The target is a DUF4873 domain-containing protein from Actinomycetes.

Target sequence: MSDDDEGYRGPAELVVDGETLAVEVLLDARHEPFDGRMHWSGRVLAHPRLTELLGTGGGRAEVRTPGHSAVGALSEPDPWDRFRITGTGPPPFPLDDPPPPASD

Starting minibinder sequence: SDYYEVLLPRKGRNSIVFIMKVEEVGGVILPEILNAKVIPSANAKGPEESYEAAFNYLVDIFKDATSEQIRDFLRKKREKGELRRLPKLQ

Predicted starting complex, target first:
Amino acid sequence: MSDDDEGYRGPAELVVDGETLAVEVLLDARHEPFDGRMHWSGRVLAHPRLTELLGTGGGRAEVRTPGHSAVGALSEPDPWDRFRITGTGPPPFPLDDPPPPASD
Amino acid sequence: SDYYEVLLPRKGRNSIVFIMKVEEVGGVILPEILNAKVIPSANAKGPEESYEAAFNYLVDIFKDATSEQIRDFLRKKREKGELRRLPKLQ
Repeated sequence: MSDDDEGYRGPAELVVDGETLAVEVLLDARHEPFDGRMHWSGRVLAHPRLTELLGTGGGRAEVRTPGHSAVGALSEPDPWDRFRITGTGPPPFPLDDPPPPASD
Repeated sequence: SDYYEVLLPRKGRNSIVFIMKVEEVGGVILPEILNAKVIPSANAKGPEESYEAAFNYLVDIFKDATSEQIRDFLRKKREKGELRRLPKLQ
């Protein structure tokens, strides 16, 4: 169990460049006052095919966990070939505390 | 605690040279980023990073690194000649 109630560490599917990859992710989400939206970010753990697809670049990707999905932007591989991923809106994982009702 | 000067080339970003304090307590490695300097790279994309941005990147990538990952990182840096152990302060 994470110390952060708004995080997810575990398996996911990553859809990038038309391919679906089984990955592990480390994600956190937070509500940002500047736009009133949820923001989520974290790392996609190393996956050789992902490194082949992206190299030093980035791209859009869909992250899927059971019952949740969201599109984010991949960038900034680290020394362990974990790509950073960021997004806005509902995160691609369940939140421990229910969020406020979706705004219009 | 051991202190290292580390050169970190990055895919698509400028390289960073930084000082890392490494302490081991009960088999757990505790890294601390002490200082950072951005080194221009021909492979860099996007705007040039400030010192603060480079420092925050280092903190971010190490915050979820396991002890095994940190040991492997240091081993690989040593093999590539990208790690220099600093003399201990007196």

All structures and outcomes here are computed predictions, plausible but untested by experiment.

Step 1. The starting design is the first baseline. Its Phe73, in helix 2, rests against the target's Pro79 and Trp80. Is F73E predicted to make it a better binder?

Result: No, a worse one. The variant has no reliable placement on the target. A charged carboxylate is probably a poor replacement for a phenyl ring against these largely nonpolar rings.

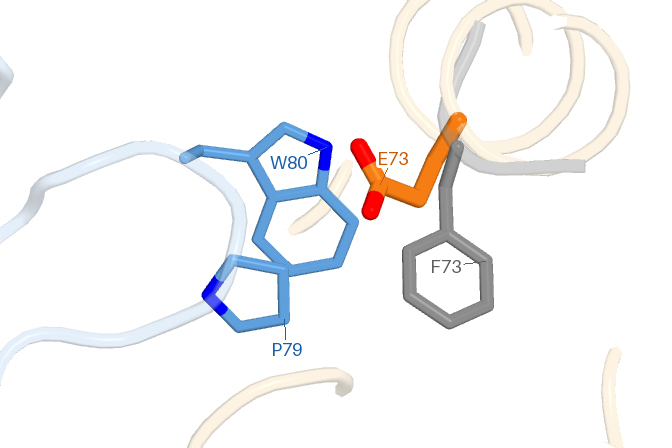
F73E is overlaid on the baseline pose, with the old side chain gray, the new one orange, and target Pro79 and Trp80 blue. Each close-up shows one of several predicted models, with close polar atoms joined by dashes; the text counts only contacts that most of the models share.

Step 2. Binder Leu8, in strand 1, grazes target Pro79, and binder Lys63, in helix 1, just reaches target Asp28. How does L8P/K63E change predicted affinity?

Result: It probably lowers it sharply. No dependable complex emerges. Proline may disrupt the strand and glutamate may repel Asp28, but their effects cannot be separated.

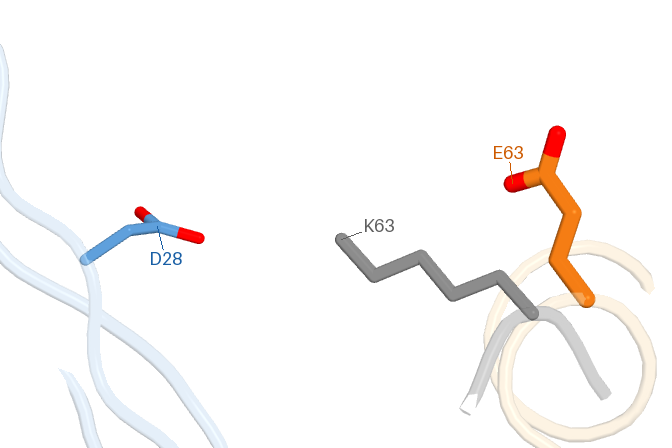
K63E is shown with target Asp28.

Step 3. The binder's loop residue Arg13 forms a salt bridge with target Glu76, while its Phe62, in helix 1, leans on target Trp80. Is R13H/F62W expected to gain affinity?

Result: No, predicted affinity is about the same. His13 lies against Glu76, and Trp62 still meets Trp80. Binder Tyr57 gains contact with Glu76, and binder Lys63 gains a backbone hydrogen bond to target Arg82. These may offset the lost salt bridge. Neither substitution is kept.

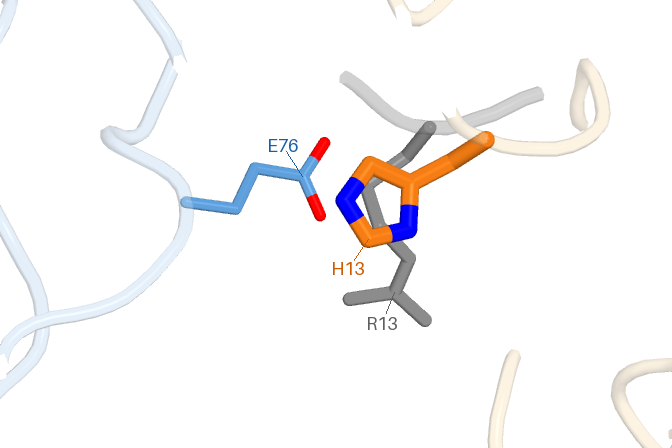
R13H is shown with target Glu76.

Step 4. Ala65, in a binder loop, sits against target Trp80. Does A65W make a better binder in the model?

Result: No, a much worse one. Its position on the target is uncertain. The space beside Trp80 probably fits a methyl group but not a bulky indole.

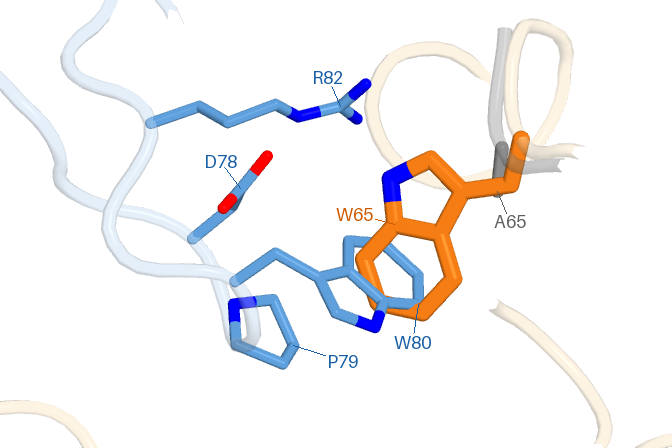
A65W is overlaid on the baseline pose near target Asp78, Pro79, Trp80 and Arg82.

Step 5. Binder Asp64, in helix 1, touches target Leu26, and binder Phe73 meets target Pro79 and Trp80. How does D64F/F73Y change computed affinity?

Result: It probably lowers it. No trustworthy arrangement is found. Tyrosine's added hydroxyl may fit poorly against the target's rings, but either substitution could be responsible.

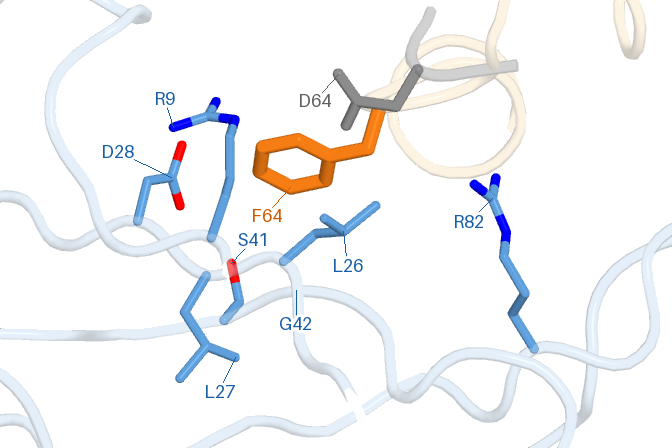
D64F is shown with target residues including Leu26, Leu27 and Asp28.

Step 6. Binder Leu8 makes only glancing contact with target Pro79. Is L8W a predicted gain-of-affinity substitution?

Result: No, it reduces modelled affinity. The complex is too uncertain for contacts to explain why. The large ring might disturb packing around strand 1.

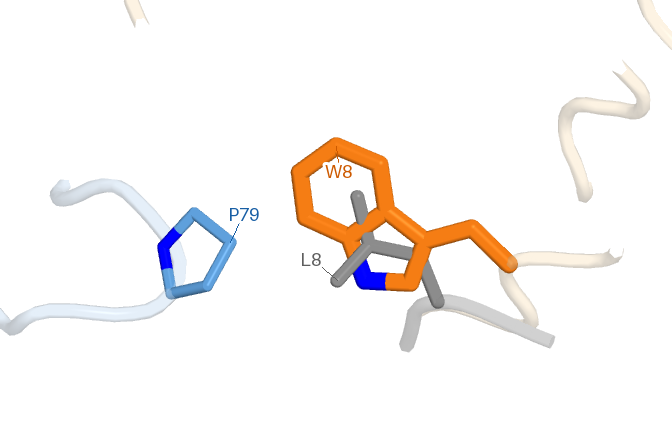
L8W is shown with target Pro79.

Step 7. Binder Asp64 lies against target Leu26. Is D64E, which lengthens the side chain and keeps its charge, expected to make a better binder?

Result: No, it is about the same, and the baseline stays. Glu64 trades the Leu26 contact for a backbone hydrogen bond to target Arg82, and binder Tyr57 now touches target Glu76. Extra reach alone seems to offer little.

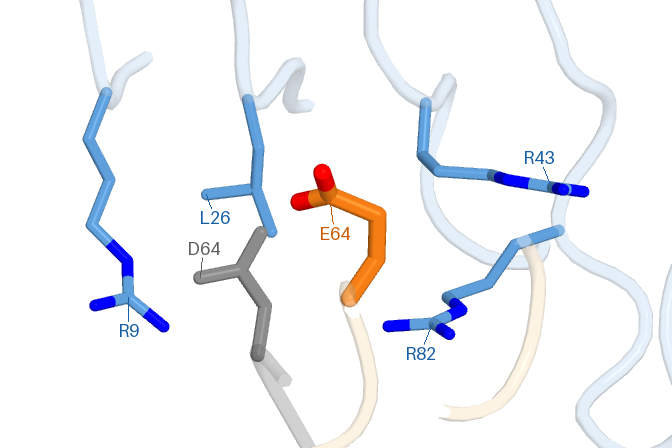
D64E is shown with target Arg9, Leu26, Arg43 and Arg82.

Step 8. Binder Ile61, in helix 1, nestles against target Asp78 and Pro79 and makes a backbone hydrogen bond to target Arg82. Binder Leu8 brushes the same proline. How does L8V/I61S change predicted affinity?

Result: It probably lowers it greatly. The binder finds no convincing placement. Small, polar serine would plausibly give up isoleucine's packing, although valine may contribute to the loss.

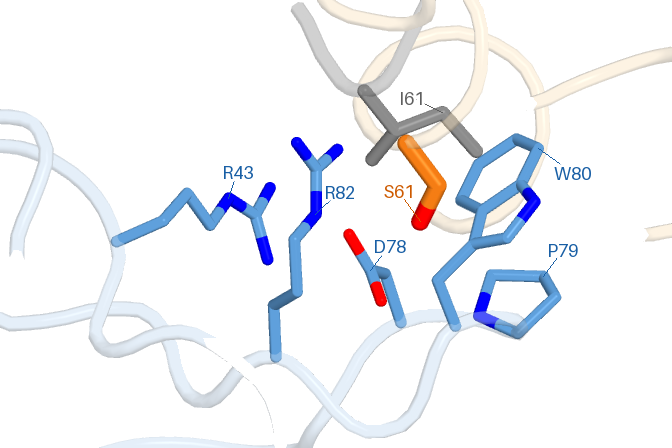
I61S is shown with target Arg43, Asp78, Pro79, Trp80 and Arg82.

Step 9. Binder Ile61 presents a branched hydrocarbon to target Asp78 and Pro79. Is I61H a gain-of-affinity substitution in the model?

Result: No, predicted affinity falls steeply. No reliable complex is obtained. A flat, polar imidazole probably cannot fill the space as isoleucine does.

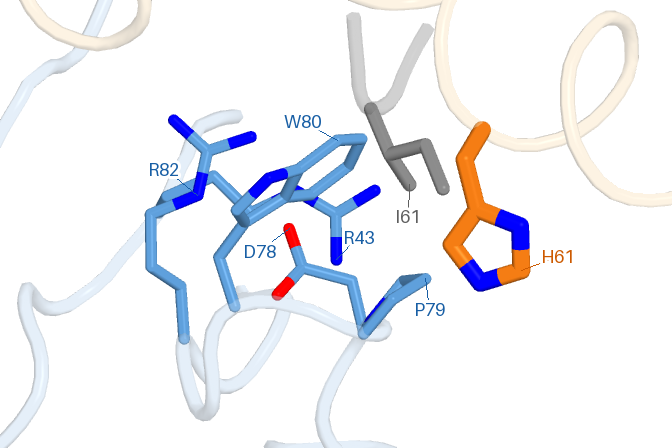
I61H is shown with target residues including Asp78, Pro79 and Arg82.

Step 10. Binder Gln69, in helix 2, lies against target Trp80 and shares a backbone hydrogen bond with it. Is Q69F predicted to make a better binder?

Result: No, a far worse one. The docking becomes uncertain. This position may need glutamine's slim, flexible shape and polar tip, which phenylalanine lacks.

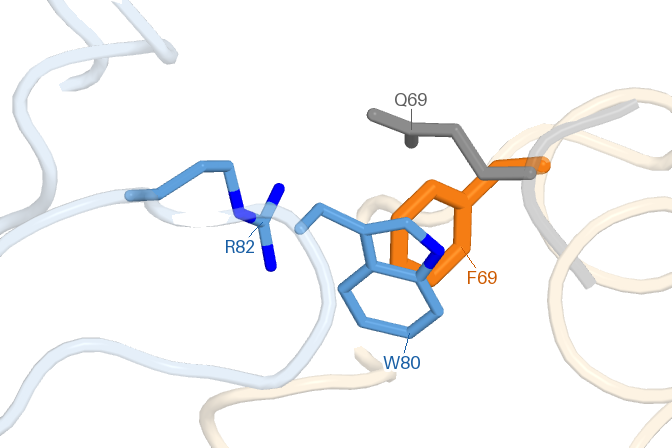
Q69F is overlaid on the baseline pose beside target Trp80 and Arg82.

Step 11. Binder Leu8 sits just within reach of target Pro79. How does L8I, which moves the side chain's branch point, change expected affinity?

Result: It probably lowers it. There is no dependable complex to explain the loss. Since the two residues are the same size, leucine's shape may matter, perhaps to the binder's own fold.

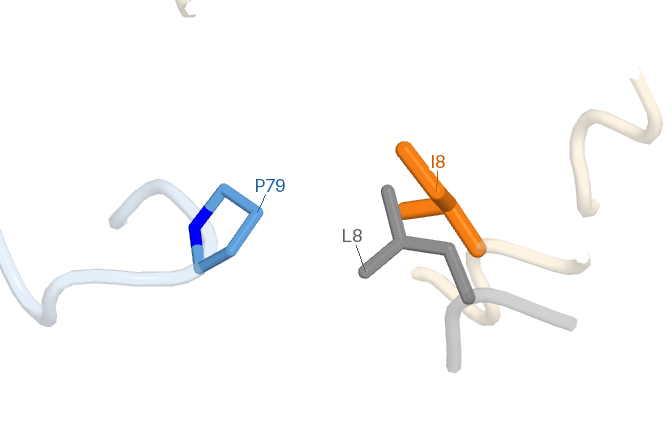
L8I is shown with target Pro79.

Step 12. Binder Gln69 offers target Trp80 both packing and a hydrogen bond. Is Q69W a predicted gain-of-affinity substitution?

Result: No, it greatly reduces computed affinity. The variant cannot be placed with confidence. Two aromatic replacements now fare alike, suggesting that a rigid ring crowds this spot.

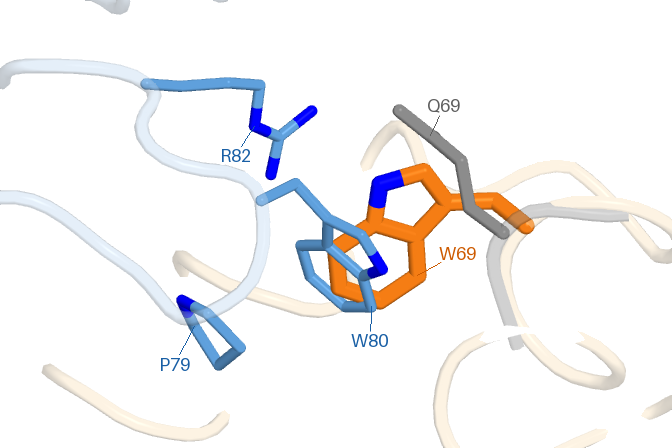
Q69W is overlaid on the baseline pose near target Pro79, Trp80 and Arg82.

Step 13. Pro9, in a binder loop, has no lasting target contact, and binder Asp64 touches target Leu26. Does P9K/D64W make a better binder in the model?

Result: Yes, a far better one, and it becomes the baseline. Trp64 spreads over target Leu26, Leu27, Asp28, Gly42 and Arg43 and forms a backbone hydrogen bond to target Arg82. Binder Gln69 also gains a hydrogen bond to Arg82, while Lys9 finds no steady partner. The broad indole probably covers the target's strands better and removes a negative charge near Asp28, though neither substitution is tested alone.

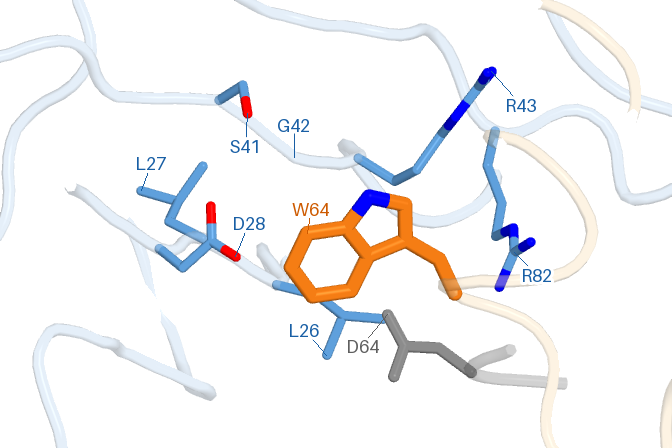
D64W is shown with target Leu26, Leu27, Asp28, Ser41, Gly42, Arg43 and Arg82.

Step 14. The binder's Arg84, in strand 4, makes no persistent contact with the target. How does R84K change the new baseline's predicted affinity?

Result: It probably leaves it unchanged, and is not kept. Lys84 does not engage the target either, as might be expected of a conservative swap outside the interface.

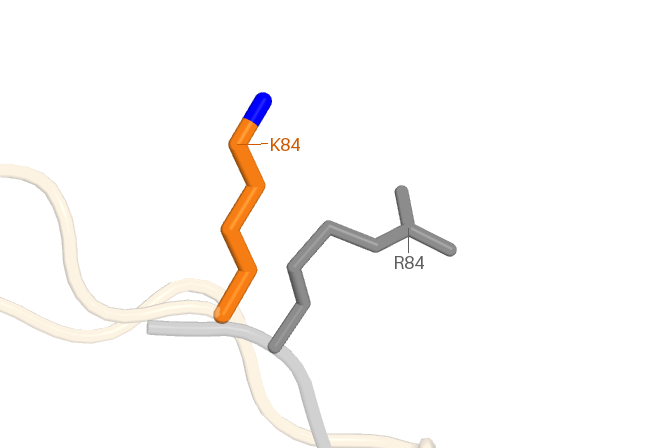
R84K is shown, with no target residue close enough to draw.

Step 15. Ala42, in a binder loop, has no regular partner on the target. Is A42P expected to be a gain-of-affinity substitution?

Result: No, modelled affinity is essentially unchanged, so alanine stays. Pro42 adds no contact, and the loop apparently tolerates its more restricted backbone.

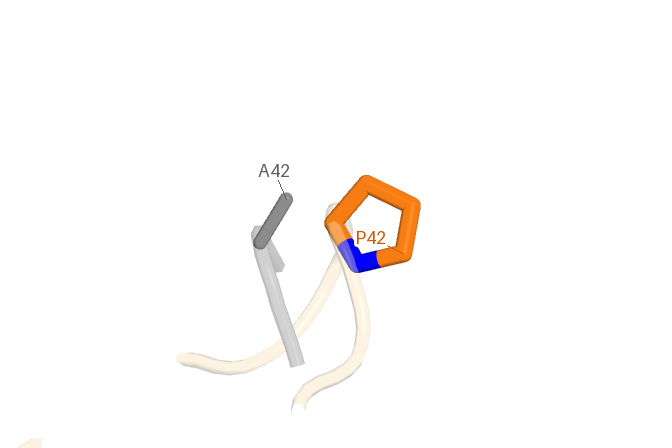
A42P is shown, with no target residue nearby.

Step 16. The binder's Glu82 also occupies a loop without steady target contact. Is E82L predicted to make a better binder?

Result: No, it is much the same, and the baseline stands. Leu82 finds no partner, so its hydrophobicity probably adds nothing to the interface. Elsewhere, binder Lys63 comes near the like-charged target Arg30, with no evident cost.

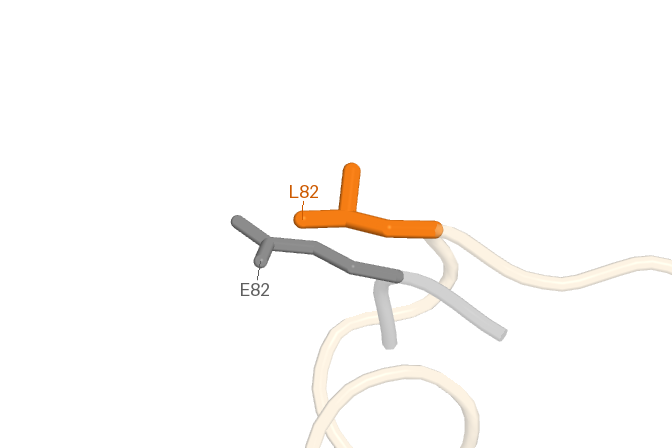
E82L is shown, with no target residue in drawing range.

Step 17. In this baseline, the binder's loop residue Arg10 forms a salt bridge with target Glu76, and its Ile61 contacts target Asp78, Pro79 and Arg82. How does R10F/I61L change computed affinity?

Result: It probably lowers it sharply. No credible placement remains. Phenylalanine cannot keep the salt bridge, and leucine's different branching may spoil the fit, so either or both could account for the loss.

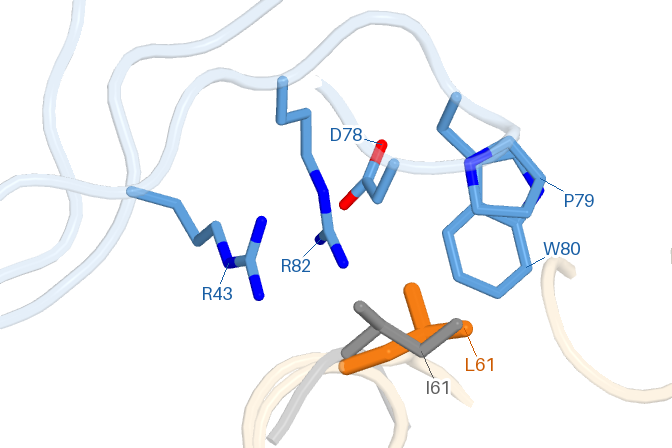
I61L is shown with target Arg43, Asp78, Pro79, Trp80 and Arg82.

Step 18. Binder Gly12, in the same loop as Arg10, has no stable contact with the target. Is G12D a predicted gain-of-affinity substitution?

Result: Yes, modelled affinity improves, and G12D joins the baseline. Asp12 hydrogen-bonds to target Thr56, and binder Arg13 gains a hydrogen bond to that threonine's backbone. Aspartate supplies a side-chain acceptor that glycine lacks, and may also steady the loop.

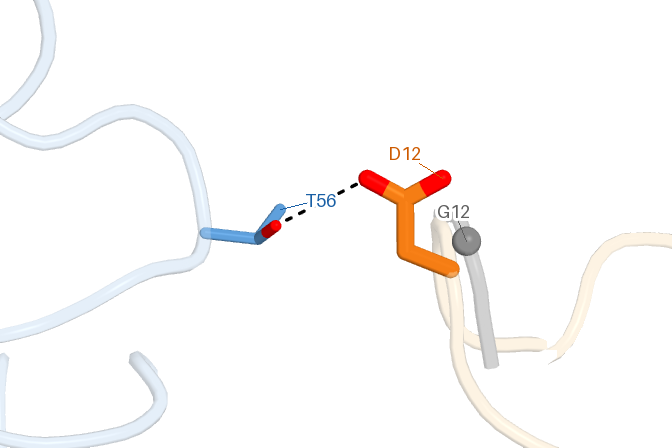
G12D is shown with target Thr56.

Step 19. Binder Arg10 now lies along target Glu76 as well as pairing with its charge. Is R10H expected to make a better binder?

Result: No, a much worse one. His10 scarcely reaches Glu76, and binder Lys11, Asp12 and Arg13 all lose their contacts with target Thr56. Arginine's length and positive charge probably anchor the whole loop in a way that shorter, mostly neutral histidine cannot.

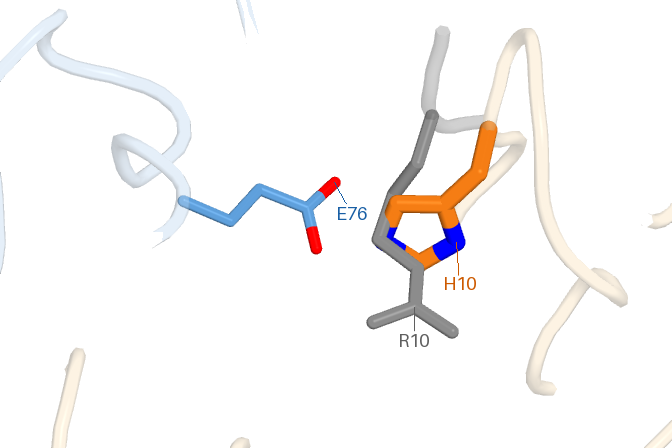
R10H is shown with target Glu76.

The best design overall carries P9K/G12D/D64W and is predicted to bind far better than the starting one.

Final sequence: SDYYEVLLKRKDRNSIVFIMKVEEVGGVILPEILNAKVIPSANAKGPEESYEAAFNYLVDIFKWATSEQIRDFLRKKREKGELRRLPKLQ

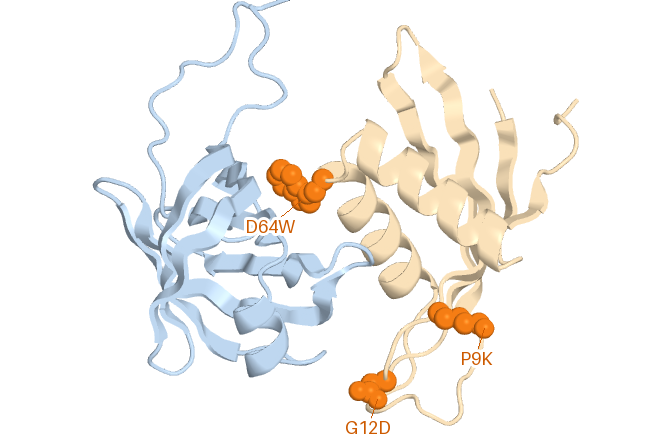
The final complex is shown with the target pale blue, the binder pale orange, and side chains that differ from the start as orange spheres.

The predictions favor a binder that fits closely around target Pro79 and Trp80, using branched Ile61, aromatic Phe62 and Phe73, small Ala65 and flexible, polar Gln69. They also favor tryptophan at binder position 64, spanning the strands around target Leu26 and Arg43, although its gain is seen only together with Lys9. Around this core, binder Asp60 pairs with target Arg43 and Arg84, binder Lys63 pairs with target Asp28, and binder Tyr57 hydrogen-bonds to the backbone of target Pro77. The binder's loop does best with long, positive Arg10 facing target Glu76 and with Asp12 hydrogen-bonding to target Thr56.

On the binder, the predictions argue against bulky rings at 65 and 69, polar replacements at 61, a negative charge at 73 and histidine at 10. They also favor leaving Leu8 alone, light as its contact with the target is.